User: The target is a pentapeptide repeat-containing protein from Paenibacillus, perhaps one domain of it.
Target sequence: MYFSEIDLSGIDLSNKDLTSAILPEVIFRGANLQNVSFNYSNLASCDFFMANLENAQLVKAIADYADFENARMQNSNLFRTTFIESNLTNADLTRANLEKALFSEANLENAILINVNITNASISKCRVKGINLQGALGIESIQADWIDIGKKGDPKRLVGKDVLNWLVENAYRL
Starting minibinder: QISEEEQRRRLDEVFEILNELSKKDSDEEDTKRLKEVLMLIVKVQRGEEDVEEAEEAAKEAEEAMQ

Predicted starting complex, target first:
Amino acid sequence: MYFSEIDLSGIDLSNKDLTSAILPEVIFRGANLQNVSFNYSNLASCDFFMANLENAQLVKAIADYADFENARMQNSNLFRTTFIESNLTNADLTRANLEKALFSEANLENAILINVNITNASISKCRVKGINLQGALGIESIQADWIDIGKKGDPKRLVGKDVLNWLVENAYRL
Amino acid sequence: QISEEEQRRRLDEVFEILNELSKKDSDEEDTKRLKEVLMLIVKVQRGEEDVEEAEEAAKEAEEAMQ
């Protein structure tokens, strides 16, 4: 399936199989995408603002440059999904599978990652202020050159061992 | 008059036709046809169009892409 630059705001595609779809720059604002399969799909630059992606499957999908601000993504399977330069501000990823996911340069500000599996994921160069990693699995294996724990306009870059130390403290509230 | 449940089932059938056609080799005109079917699905879900319109568009796309 190939569509680009189409406005599907509010569409109900729940439970649909869109495996291997090519849907760059599609607008899914407020869409119902519960239980959808986007496995192996190209979702680059899509707008998922406030979309419902609960239980969605995005295994090996490309979501680079996409906007997931305020999206509901609980229990989603994001194994090896790429989110390069994506916006995940306030996204709810509770219980998602993020194993080997790539968030390079993404905005994870205030994202909810409670009880996620984040084993071997990369969050290099992410904004992470307010991220909630309580109960996350695989924290020690996260890859990151640096992360920004500061506010917009007042960056606070952490490097080296400070990255893992901060992530562990955030996940366990030491 | 059809129920919301019957409308959903008919739209599901339209979507299945769209999905199957999208697996075929497509040129620009075929892509435009499928995009129009998809937009009609959206309009029916919004109450802006009758499901018969989406069904007709899907059938026309199916015939054109054989």
Every structure and binding effect discussed here is a computer prediction; none has been measured. The first trial makes three replacements on the binder's second helix: p.Lys35His, p.Gln45Phe and p.Arg46Tyr. Would they be a gain or a loss for binding to the target?

Model: A loss, and a large one, by prediction. In the starting design, Lys35 lies against the target's Phe3 and Ile6, Gln45 hydrogen-bonds to the backbone of Asp12, and Arg46 does the same with Ser9. The variant has no dependable modelled pose, so its new contacts can't be read. One likely factor is that Phe45 has no polar side-chain group to replace Gln45's hydrogen bond. The starting design remains the best so far.

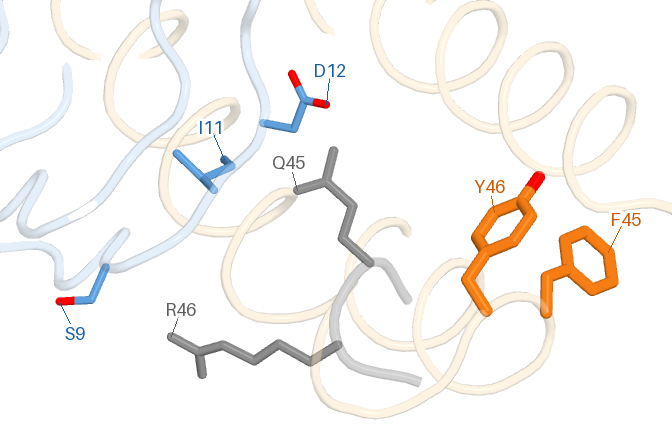
Binder replacements p.Gln45Phe and p.Arg46Tyr laid onto the earlier pose, old side chains gray and new ones orange, near target Ser9, Ile11 and Asp12 in blue. Each close-up shows one of several predicted models, with close polar atoms joined by dashes; some don't hold up in repeat predictions, and the text doesn't count them.

User: The next trial combines p.Leu18His on the first helix with p.Gln45Ser and p.Arg46Phe on the second. In the computational model, does this tighten or loosen the complex with the target?

Model: It loosens the complex, by a wide margin. Leu18 rests on the target's Met1, while Gln45 and Arg46 make the backbone hydrogen bonds just described. Again the model finds no trustworthy placement. Serine is polar but much shorter than glutamine, so it may not reach as far; the three effects can't be separated. The starting design stays in place.

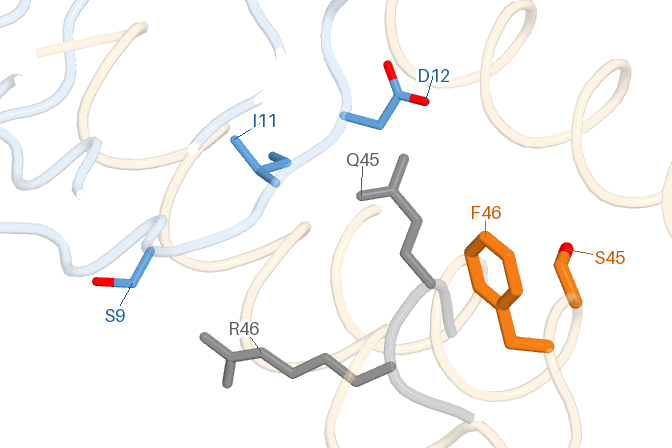
Binder replacements p.Gln45Ser and p.Arg46Phe laid onto the earlier pose, near target Ser9, Ile11 and Asp12.

User: Now p.Asp27Ser, in the loop between the helices, and p.Val42Ala, on the second helix. If these were the only differences from the best design so far, would predicted binding remain the same?

Model: No, it would increase. Val42 touches the target's Ile11, and the smaller Ala42 still does. Residue 27 has no steady target contact before or after. The contacts therefore don't explain the gain, and neither replacement can claim it alone. Both are carried forward.

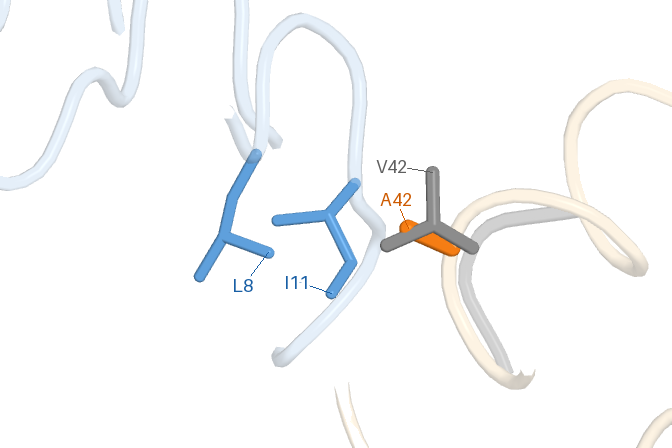
Binder replacement p.Val42Ala beside target Leu8 and Ile11.

User: On that new best, the trial is p.Phe15Tyr on the first helix with p.Leu34Met on the second. Should this pair be avoided?

Model: Yes, predicted binding drops plainly. Phe15 sits against the target's Met1, Leu13, Lys16 and Leu18; Tyr15 keeps only Leu13 and Lys16. Residue 34 touches Phe3 either way. The added hydroxyl may suit this largely greasy pocket less well, though the pair was tested together. Neither replacement is kept.

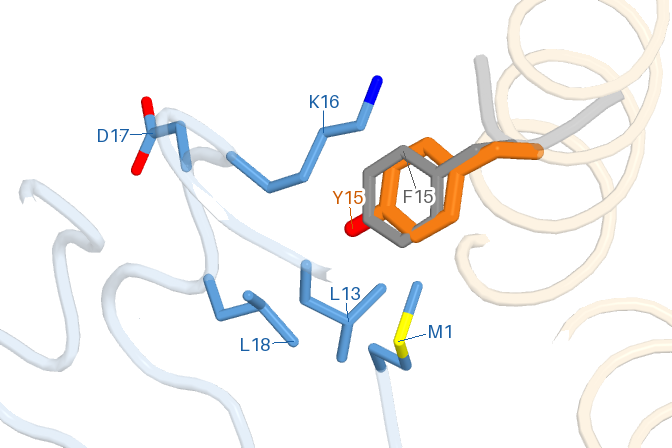
Binder replacement p.Phe15Tyr near target Met1, Leu13, Lys16, Asp17 and Leu18.

User: Next come two second-helix replacements, p.Leu34Ile and p.Ala42Ile. Would they be a gain or a loss for binding to the target?

Model: A large loss, according to the model. Beforehand, Leu34 meets the target's Phe3 and Ala42 meets Ile11; afterwards no reliable pose remains. Ile42 is bulkier than alanine and may crowd its site, but Leu34Ile could also contribute. The best design so far is unchanged.

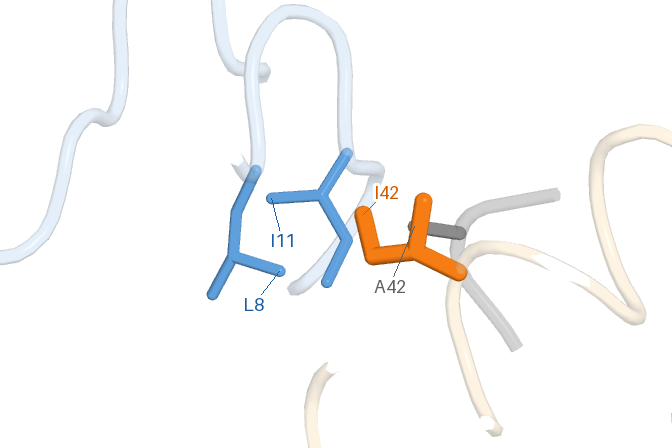
Binder replacement p.Ala42Ile beside target Leu8 and Ile11.

User: This trial joins p.Asn19Ala and p.Ser22Ile, on the first helix, to p.Ile41Tyr on the second. In the computational model, does the complex tighten or loosen?

Model: It tightens. The binder shifts on the target: residues 19 and 22 leave Met1, Ala19 now only grazing Asp17 and Ile22 resting on Ala21. Tyr41 gains contact with Ile11 and Leu13, where Ile41 had no steady partner. Leu34 and Leu38 lose Phe3. The larger, aromatic Tyr41 plausibly helps, but the shift and the shared trial prevent firm credit. All three replacements are kept.

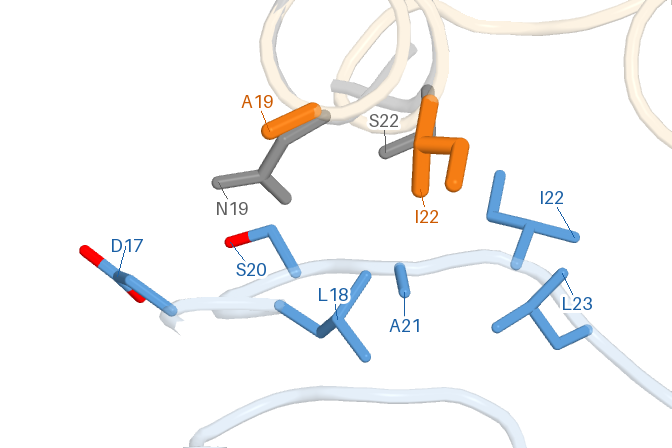
Binder replacements p.Asn19Ala and p.Ser22Ile, with the old binder laid onto the new pose, near target Asp17, Leu18, Ser20, Ala21, Ile22 and Leu23.

User: From there, p.Asp25Glu in the loop is paired with p.Lys35Met on the second helix. If these were the only differences from the best design so far, would predicted binding remain the same?

Model: No, it would increase. Lys35 touches the target's Ile6; Met35 keeps that contact and adds Leu23. Glu25 reaches Ile22, whereas Asp25 had no steady contact. An uncharged, flexible methionine probably suits these greasy neighbors better than lysine, although the trial doesn't isolate it. Both replacements join the best design.

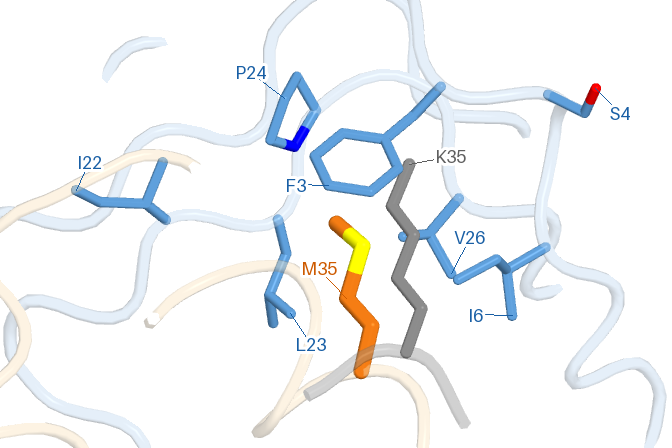
Binder replacement p.Lys35Met near target Phe3, Ser4, Ile6, Ile22, Leu23, Pro24 and Val26.

User: Two first-helix replacements follow: p.Phe15Trp and p.Ile22Met. Should they be avoided?

Model: Yes, predicted binding drops plainly. Phe15 now touches the target's Leu13, Lys16, Asp17 and Leu18; Trp15 loses Asp17. Ile22's contact with Ala21 weakens to a light brush with Asp17, Leu18 and Ala21 from Met22. New contacts from Thr31 to Phe3 and Arg46 to the Ser9 backbone don't rescue the ranking. Tryptophan's extra bulk may fit poorly. The earlier design stays.

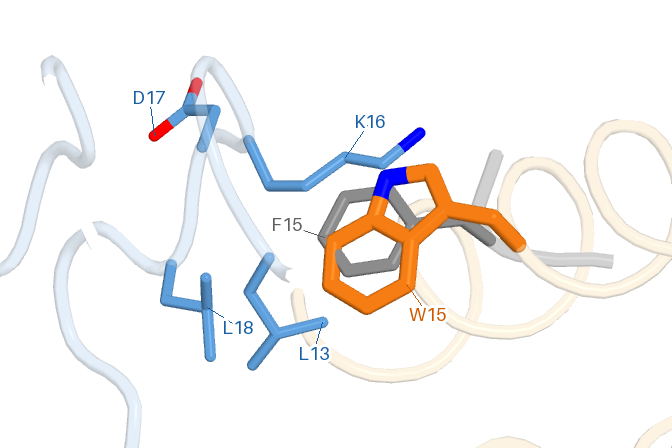
Binder replacement p.Phe15Trp near target Leu13, Lys16, Asp17 and Leu18.

User: Here p.Phe15Tyr returns, now with p.Ala42Glu and p.Arg46Gly on the second helix. Would the combination be a gain or a loss for binding to the target?

Model: A large predicted loss. It puts at risk Phe15's four contacts, Ala42's contact with the target's Ile11 and Arg46's faint touch on Asp7 and Ser9, and the model offers no dependable pose in return. A charged Glu42 is a doubtful match for greasy Ile11, though any of the three could be responsible. Nothing is carried forward.

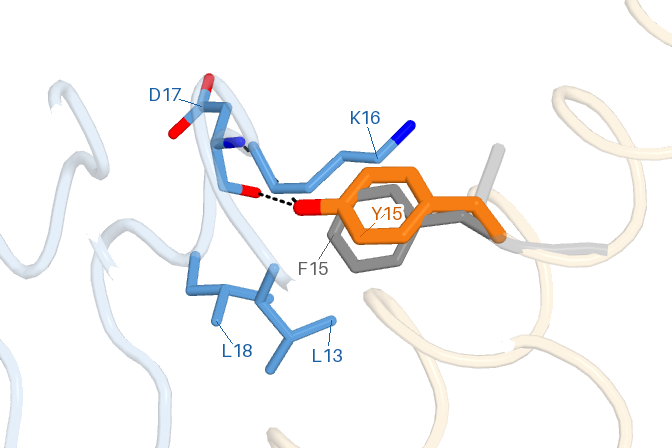
Binder replacement p.Phe15Tyr near target Leu13, Lys16, Asp17 and Leu18.

User: Next, three replacements on the second helix: p.Glu28Pro, p.Lys32Leu and p.Gln45Met. In the computational model, do they tighten or loosen the complex?

Model: They loosen it greatly, leaving no reliable pose. Before the change, Glu28 grazes the target's Phe3, Lys32 lies against it, and Gln45 hydrogen-bonds to the Asp12 backbone. Met45 can't offer glutamine's amide, and proline can disturb a helix, so more than one cause is plausible. The best design so far stands.

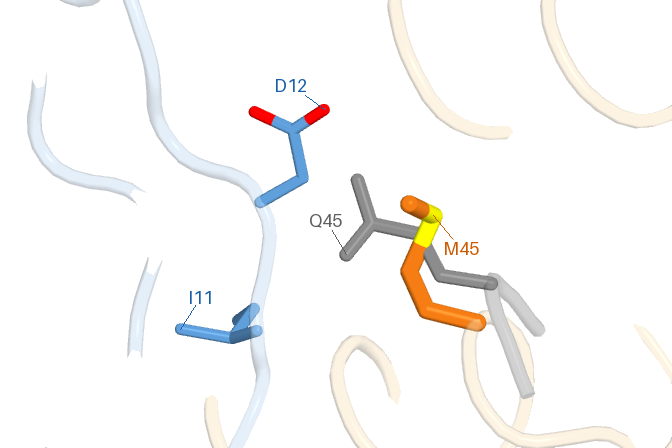
Binder replacement p.Gln45Met near target Ile11 and Asp12.

User: Now p.Phe15Lys on the first helix and p.Gln45Tyr on the second. If these were the only differences from the best design so far, would predicted binding remain the same?

Model: No, it would decrease sharply, again without a trustworthy pose. Phe15's site includes the target's Lys16, so a positive Lys15 probably brings repulsion as well as losing the aromatic ring. Tyr45 also replaces the Asp12-bonding glutamine, so the blame can't be divided. Both are dropped.

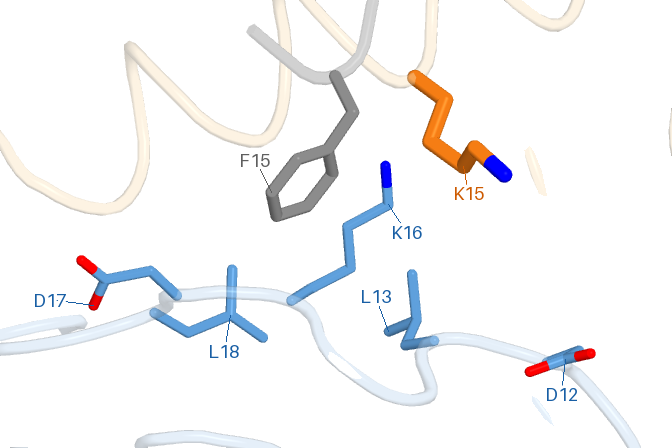
Binder replacement p.Phe15Lys near target Asp12, Leu13, Lys16, Asp17 and Leu18.

User: The next trial has p.Glu25Leu in the loop and p.Met39Val on the second helix. Should this pair be avoided?

Model: Yes, predicted binding falls far. Leu25 only grazes the target's Ile22, which Glu25 contacts more fully. Val39 still meets Ile6, as Met39 does, and Met35 even gains Val26. These modest changes don't account for so large a drop. The earlier design is retained.

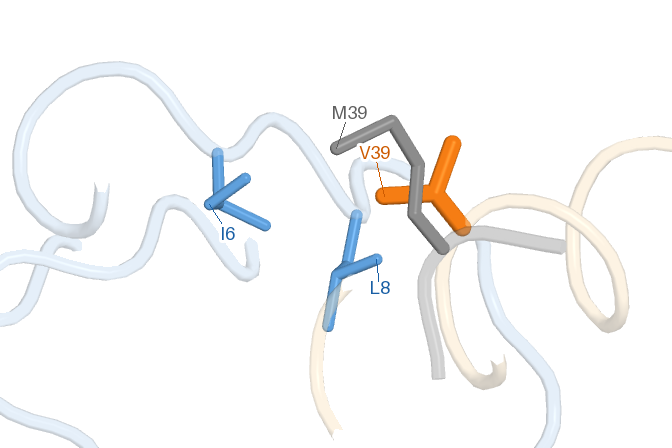
Binder replacement p.Met39Val near target Ile6 and Leu8.

User: This one takes p.Ile22Arg on the first helix with p.Thr31Glu and p.Ala42Lys on the second. Would it be a gain or a loss for binding to the target?

Model: A large loss, the model predicts. Arg22 still touches the target's Ala21, and Lys42 keeps Ile11 while adding Leu8 and a hydrogen bond to the Asp7 backbone. However, Glu31 only brushes Ile22, which Thr31 held, and Glu25 loses Ile22 altogether. Placing charged side chains at 22 and 42, beside greasy residues, may be costly. None of the three is kept.

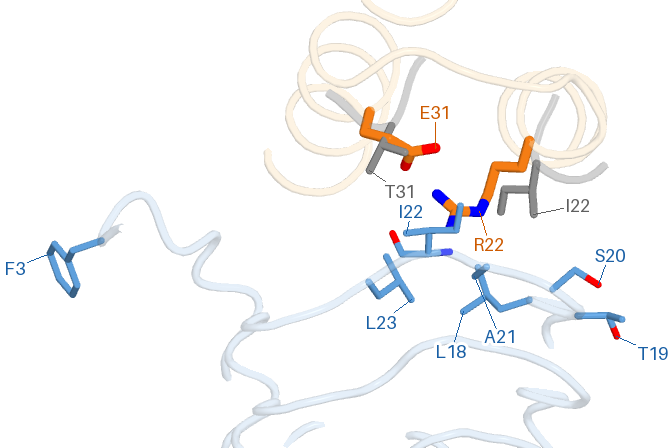
Binder replacements p.Ile22Arg and p.Thr31Glu near target Phe3, Leu18, Thr19, Ser20, Ala21, Ile22 and Leu23.

User: Then p.Ile22Tyr on the first helix is tried with p.Leu38Phe on the second. In the computational model, does the complex tighten or loosen?

Model: It loosens considerably, even though the listed contacts survive: residue 22 still touches the target's Ala21, and residue 38 still touches Leu8 and Leu13. Both new side chains are bulky aromatics, which may strain the fit, but the contacts themselves don't show why. The best design so far is unchanged.

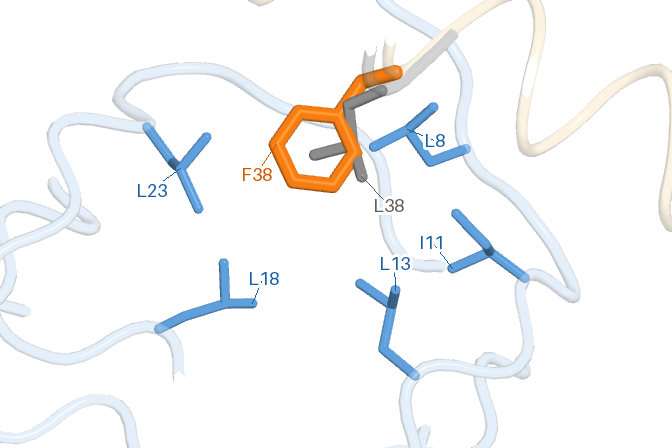
Binder replacement p.Leu38Phe near target Leu8, Ile11, Leu13, Leu18 and Leu23.

User: The following trial pairs p.Asp12Tyr on the first helix with p.Met35Tyr on the second. If these were the only differences from the best design so far, would predicted binding remain the same?

Model: No, it would decrease greatly, with no dependable pose. Asp12 forms a salt bridge with the target's Lys16, which an uncharged tyrosine can't replace. Met35 touches Ile6 and Leu23, and its loss may matter too. Both replacements are discarded.

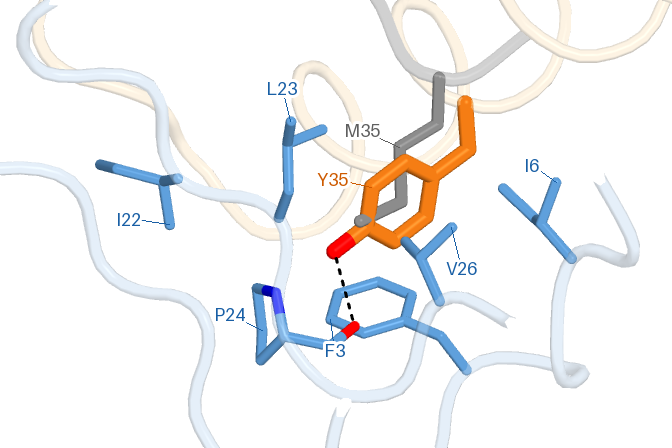
Binder replacement p.Met35Tyr near target Phe3, Ile6, Ile22, Leu23, Pro24 and Val26.

User: Now p.Ile22Ser on the first helix goes with p.Thr31Glu and p.Leu34Pro on the second. Should these be avoided?

Model: No, together they boost predicted binding. Ser22 keeps the target's Ala21 and gains a backbone-to-backbone hydrogen bond with Ile22. Glu31 holds Ile22 as Thr31 did, while residue 34 has no steady contact either way. Lys23 now reaches Ser20, and Met35 adds Pro24 and Val26. Small Ser22 may allow a closer approach, but the trial doesn't isolate it. All three are carried forward.

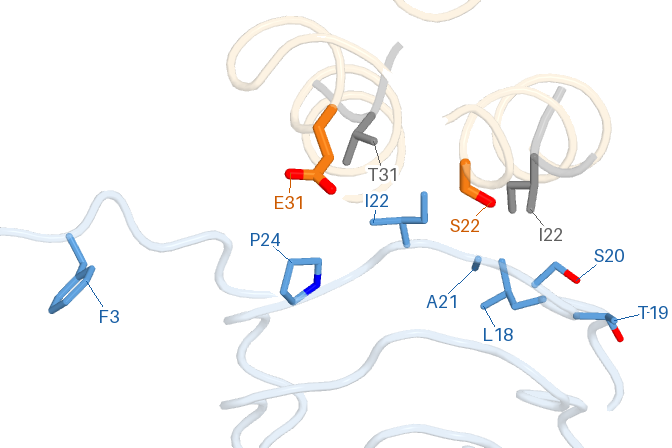
Binder replacements p.Ile22Ser and p.Thr31Glu near target Phe3, Leu18, Thr19, Ser20, Ala21, Ile22 and Pro24.

User: Which design finishes as the best overall?

Model: The one from this last trial, predicted to bind far better than the starting design, with a confident modelled interface.
Final sequence: QISEEEQRRRLDEVFEILAELSKKESSEEDEKRPMEVLMLYAKVQRGEEDVEEAEEAAKEAEEAMQ

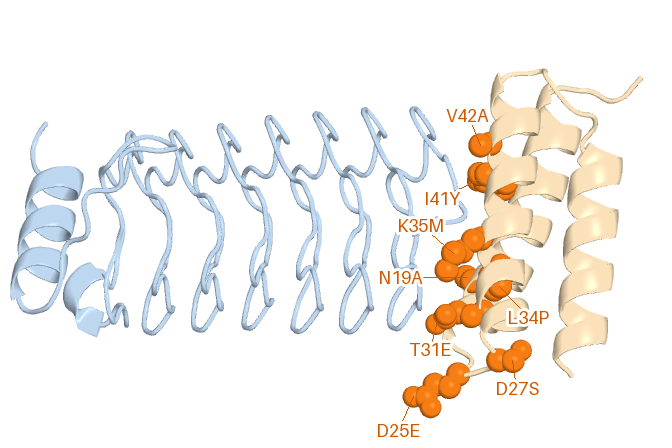
The whole final complex, target pale blue and binder pale orange, with side chains that differ from the starting design as orange spheres.

User: What does this target want from a binder?

Model: The predictions favor two helices that join a greasy surface to a few well-placed polar contacts. On the first helix, they favor phenylalanine at 15, against Leu13, Lys16, Asp17 and Leu18: every trial with tyrosine, tryptophan or lysine there loses, though always with companion changes. Asp12 supplies a negative charge for Lys16. Position 22 sits by Ala21 and is best kept small in the final setting; isoleucine also appears in a winning trial, while methionine, arginine and tyrosine appear only in losing ones.

On the second helix, Met35 serves the greasy patch of Ile6, Leu23, Pro24 and Val26, with Leu38 and Met39 extending it to Leu8. Tyr41 meets Leu13. A small alanine suits position 42, beside Ile11; isoleucine, glutamate and lysine all accompany losses. Gln45 is worth keeping for its hydrogen bond to the Asp12 backbone, since phenylalanine, serine, methionine and tyrosine all feature in large losses. Near Ile22, glutamate is accepted at 25 and 31, although Glu31 appears in both a losing and a winning trial.

So the things to avoid are extra bulk at 42, charge at 15 or 42, and giving up the polar partners at 12 and 45. Because replacements were always tested in groups, these are leanings rather than proven rules, and contact lists alone miss some of the largest predicted drops.